The target is ribonuclease P/MRP protein subunit POP5.

Target sequence: MVRFKHRYLLCELVSDDPRCRLSLDDRVLGGLIRDTIARVHGTFGAAACSIGFAVRYLNAYTGIVLLRCRKEFYQLVWSALPFITYLENKGHRYPCFFNTLHVGGTIRTCQKFLIQYNRRQLLILLQNCTDEGEREAIQKSVTRSCLLEEESGEEELSDNGGEEAAEATE

Starting minibinder: SYIAILQLESFIRYIEETDSVSEHVKRELIRMLRELIDAIRHGRDDKFELIRRIIEFFKRNGMSRYERFMHTIRNFLN

All structures and binding changes described here come from computation, not from experiment.

## Aspartate at position 10

Does S10→D undermine what the reference, for now the starting design, already does well?

Prediction: Yes, severely. In the binder's first helix, S10 rests against target P82 and hydrogen-bonds to its backbone. Aspartate keeps the contact but loses the bond. A carboxylate cannot donate a hydrogen bond to a backbone carbonyl, and its charge is probably costly to bury.

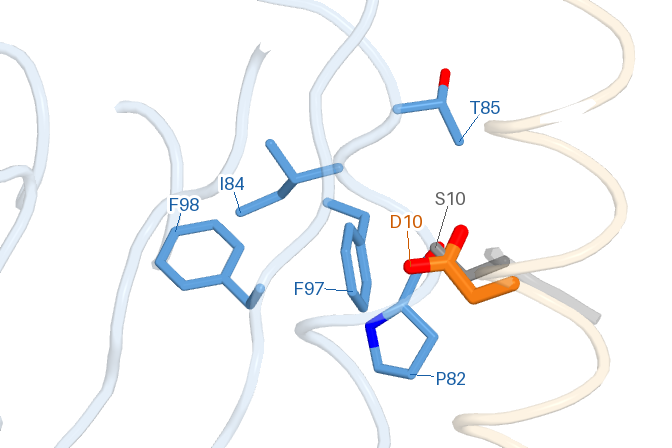
S10→D near target P82, I84, T85, F97 and F98, with the old side chain gray, the new one orange and target residues blue. Throughout, dashed lines are the polar contacts of just the one model drawn; the text counts only contacts that most of the models share.

## Glutamine at position 10

What is the expected binding outcome of S10→Q?

Prediction: Probably diminished binding. Glutamine gives up the hydrogen bond to target P82, bonds to the backbone of I84 and F98, and touches F97. These additions apparently do not make up for serine's compact fit.

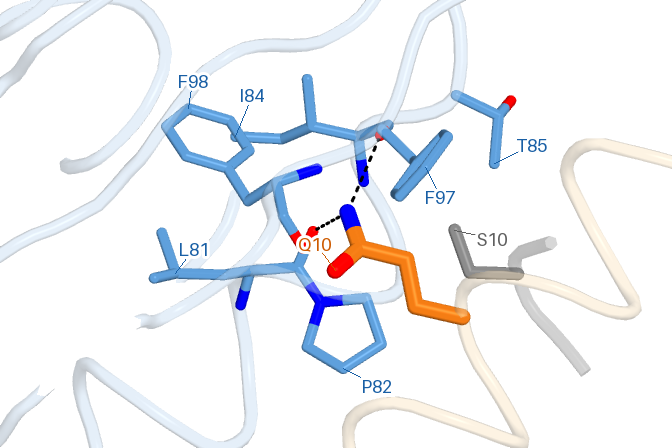
S10→Q among target L81, P82, I84, T85, F97 and F98.

## Isoleucine at position 10

Does the S10→I variant bind less well than the reference?

Prediction: Yes, far less well. The variant cannot be placed reliably on the target, so its contacts are unknown. Isoleucine lacks the hydroxyl that bonds to target P82, and its branching may crowd the site.

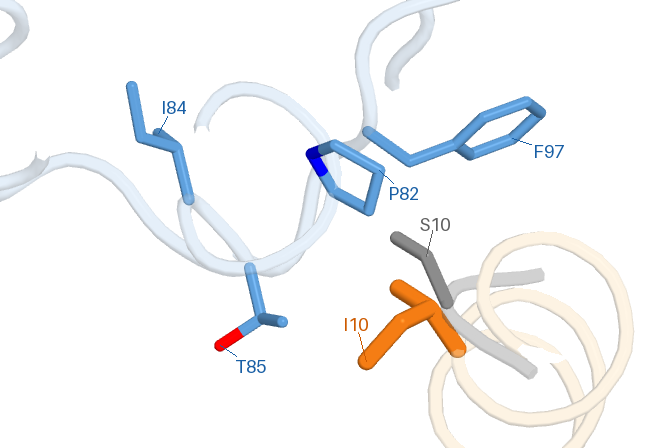
S10→I with target P82, I84, T85 and F97.

## Lysine at position 66

What does Y66→K do to binding?

Prediction: It impairs binding. In the binder's fourth helix, Y66 hydrogen-bonds to target D16 and lies against F97. Lysine forms a salt bridge with D16, but the F97 contact disappears and binder R65 loses its own bridge to D16. The edit seems to sacrifice aromatic packing merely to relocate a charge pair.

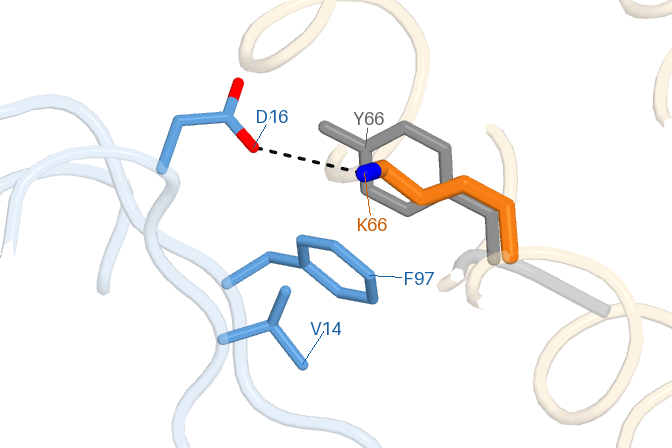
Y66→K beside target V14, D16 and F97.

## Aspartate at position 20

What is the verdict on S20→D?

Prediction: Strongly detrimental. Binder S20 hydrogen-bonds to target D16 from a loop, whereas aspartate brings a negative charge up against that acidic residue. Binder Y14, R65 and Y66 also lose their bonds to the D16 side chain, suggesting that repulsion disturbs the whole neighborhood.

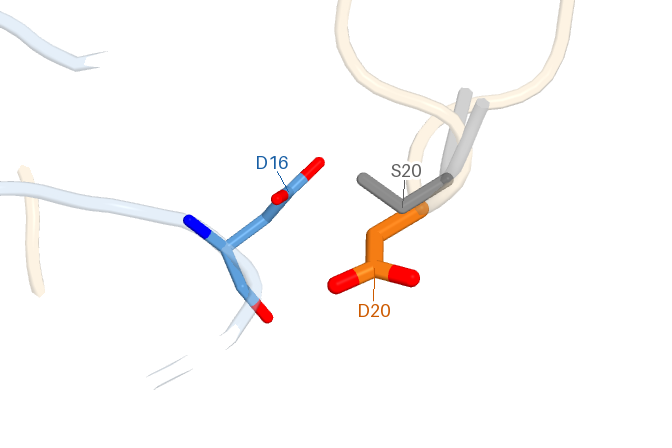
S20→D next to target D16.

## Proline at position 64

In which direction does S64→P push binding?

Prediction: Nowhere; it stays about level. S64, in the binder's fourth helix, has no consistent contact with the target, and proline only grazes target N128. There seems little to gain or lose here, and the starting design remains the reference.

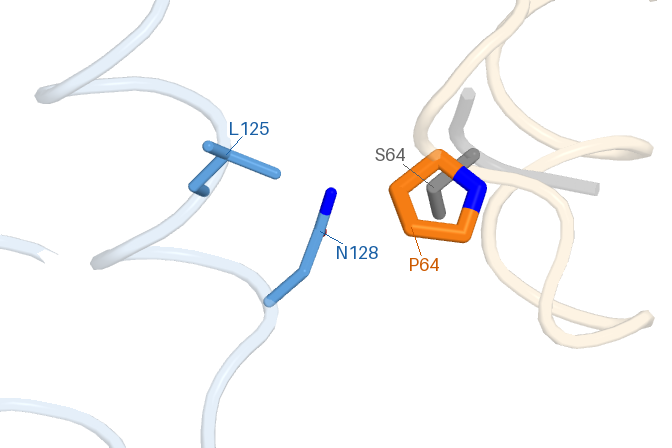
S64→P with target L125 and N128.

## Asparagine at position 14

Does Y14→N undermine the reference's hold on the target?

Prediction: Yes, it does. From the binder's first helix, Y14 spreads across target S15, P95, C96 and F97 and hydrogen-bonds to both the backbone and side chain of D16. Asparagine bonds to the C96 backbone but packs only against F97. The smaller footprint probably explains the loss.

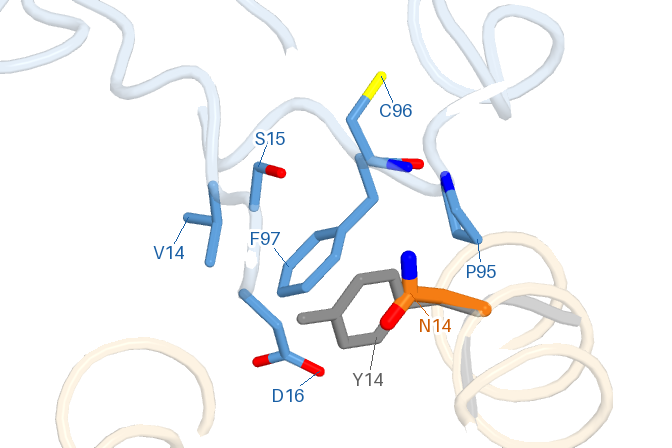
Y14→N among target V14, S15, D16, P95, C96 and F97.

## Threonine at position 14

What binding outcome is expected from Y14→T?

Prediction: Probably much diminished binding. No trustworthy bound arrangement emerges to explain why. Threonine is likely too short to cover the target surface under the tyrosine ring, and it is also a poor helix former.

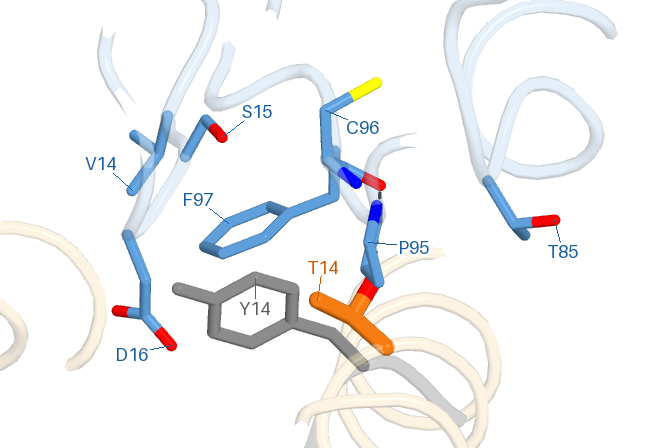
Y14→T with target V14, S15, D16, T85, P95, C96 and F97.

## Methionine at position 10

Does the S10→M variant bind less well than the reference?

Prediction: Yes, less well. Methionine lies against target P82, F83 and T85 but forfeits serine's bond to the P82 backbone. Its flexibility, like glutamine's, may explain why it suffers less than aspartate or isoleucine.

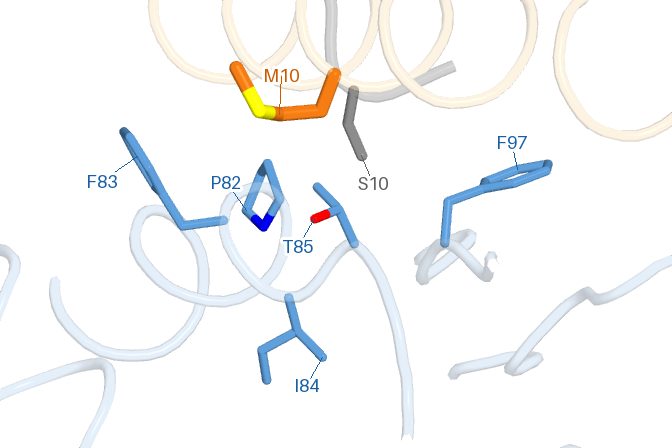
S10→M near target P82, F83, I84, T85 and F97.

## Alanine at position 6

How does L6→A affect binding?

Prediction: It impairs binding. L6, in the binder's first helix, covers target P82 and F83, while alanine scarcely reaches P82. Binder Y14 loses its hydrogen bond to the target D16 backbone, and binder T18 loses its bond to D16 too. New contacts, from binder R13 to target F83 and binder H71 to target I124, apparently cannot compensate.

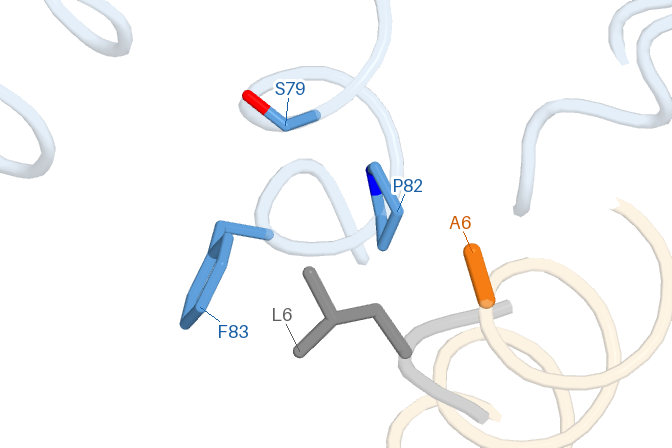
L6→A beside target S79, P82 and F83.

## Leucine at position 11

What is the verdict on F11→L?

Prediction: Neutral. Either side chain meets target F97 from the binder's first helix, so a ring seems unnecessary. Binder Q7 and S10 now also touch F97, and binder Y14 reaches target V14, without clear benefit. The reference keeps F11.

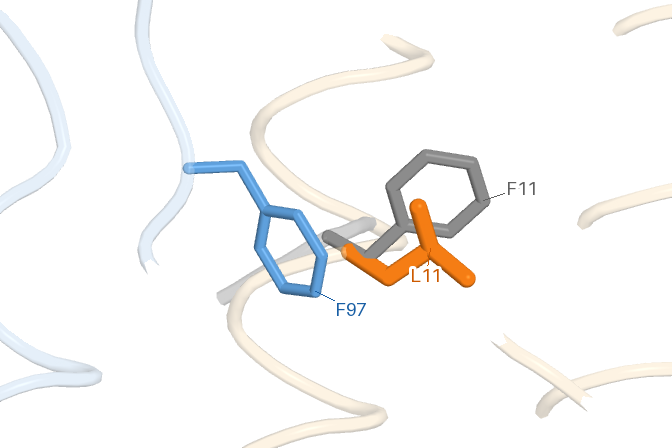
F11→L next to target F97.

## Isoleucine at position 18

In which direction does T18→I push binding?

Prediction: Sharply upward. The binder's loop residue T18 hydrogen-bonds to target D16, whereas isoleucine nestles against D16 and P95. Binder Y14, R65 and Y66 lose their bonds to the D16 side chain as well. Nonpolar packing may be worth more here than polar bonds that compete with water. The same bonds vanish with S20→D, so their loss alone does not decide the outcome. This variant becomes the reference.

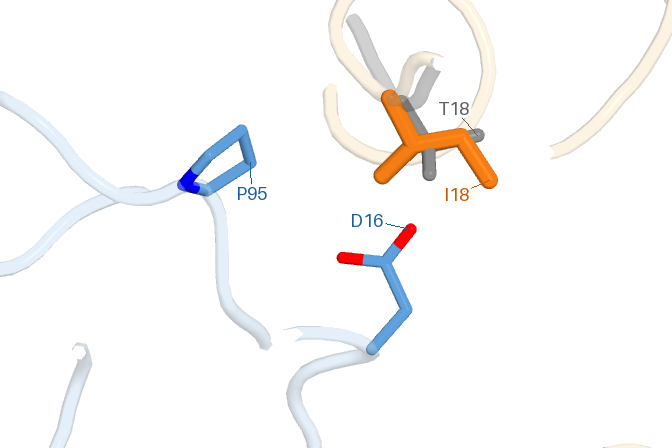
T18→I with target D16 and P95.

## Serine at position 72

Does T72→S undermine what the new reference does well?

Prediction: No, it improves on it. In the reference, T72 of the binder's fourth helix touches target N99 without the hydrogen bond seen in the starting design. Serine makes that bond, and binder F76 gains contact with target H102 and V103. Removing the methyl group may let the helix settle closer. The reference now carries T18→I + T72→S.

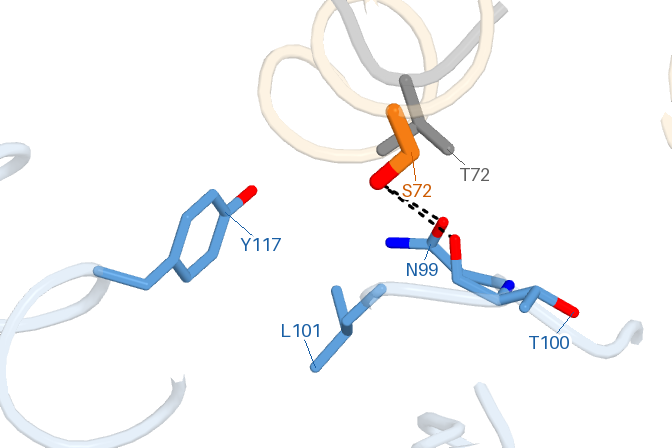
T72→S near target N99, T100, L101 and Y117.

## Lysine at position 19

What is the expected binding outcome of D19→K?

Prediction: Probably unchanged binding. Both side chains only brush target D16 from the binder's loop. Reversing the charge likely matters little with so slight a contact, and the edit is not kept.

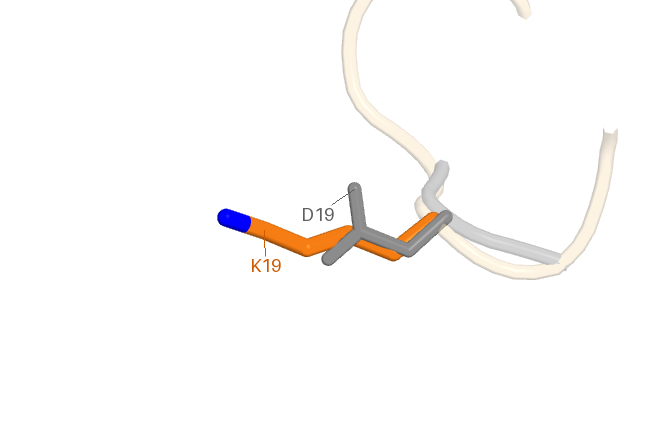
D19→K, with no target residue near enough to be drawn.

## Phenylalanine at position 14

Does the Y14→F variant bind less well than the reference?

Prediction: No, about as well. Phenylalanine loses the hydrogen bond to the backbone of target D16 but still covers S15, P95, C96 and F97. Together with the asparagine and threonine variants, this suggests that the ring matters more than the hydroxyl, at least with binder I18 present. The reference keeps Y14.

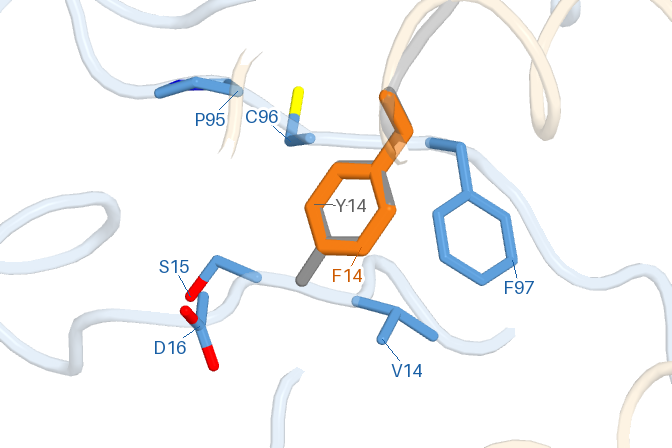
Y14→F among target V14, S15, D16, P95, C96 and F97.

## What POP5 wants from a binder

The best design of the series carries T18→I + T72→S and is predicted to bind far better than the start, with a confidently modelled interface.

Final sequence: SYIAILQLESFIRYIEEIDSVSEHVKRELIRMLRELIDAIRHGRDDKFELIRRIIEFFKRNGMSRYERFMHSIRNFLN

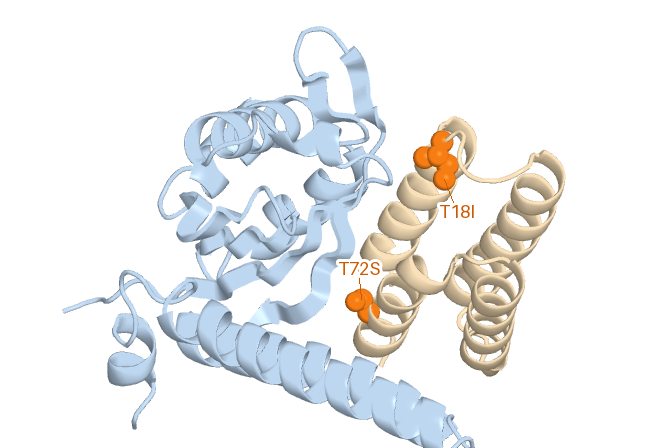
The whole final complex, with the target pale blue, the binder pale orange and the side chains from T18→I + T72→S as orange spheres.

Along the binder's first helix, the predictions favor leucine's bulk at position 6 against target P82 and F83, and a small hydrogen-bond donor, serine, at 10 for the P82 backbone. Position 11 accepts phenylalanine or leucine against target F97, while 14 prefers an aromatic ring across target S15 and P95 to F97. In the binder's loop, they favor nonpolar isoleucine at 18 against target P95, and serine at 20 bonding to D16.

In the fourth helix, they favor tyrosine over lysine at 66 and serine over threonine at 72. The modelled interface also includes binder I3 and F76 against target W78, binder F69 against target F97 and N99, and a salt bridge from binder R68 to target E12, though no variant tests these positions.

The predictions argue against acidic residues at binder positions 10 and 20, larger side chains at 10, and small ones at 6 or 14. An added contact or salt bridge is best weighed against the fit it replaces.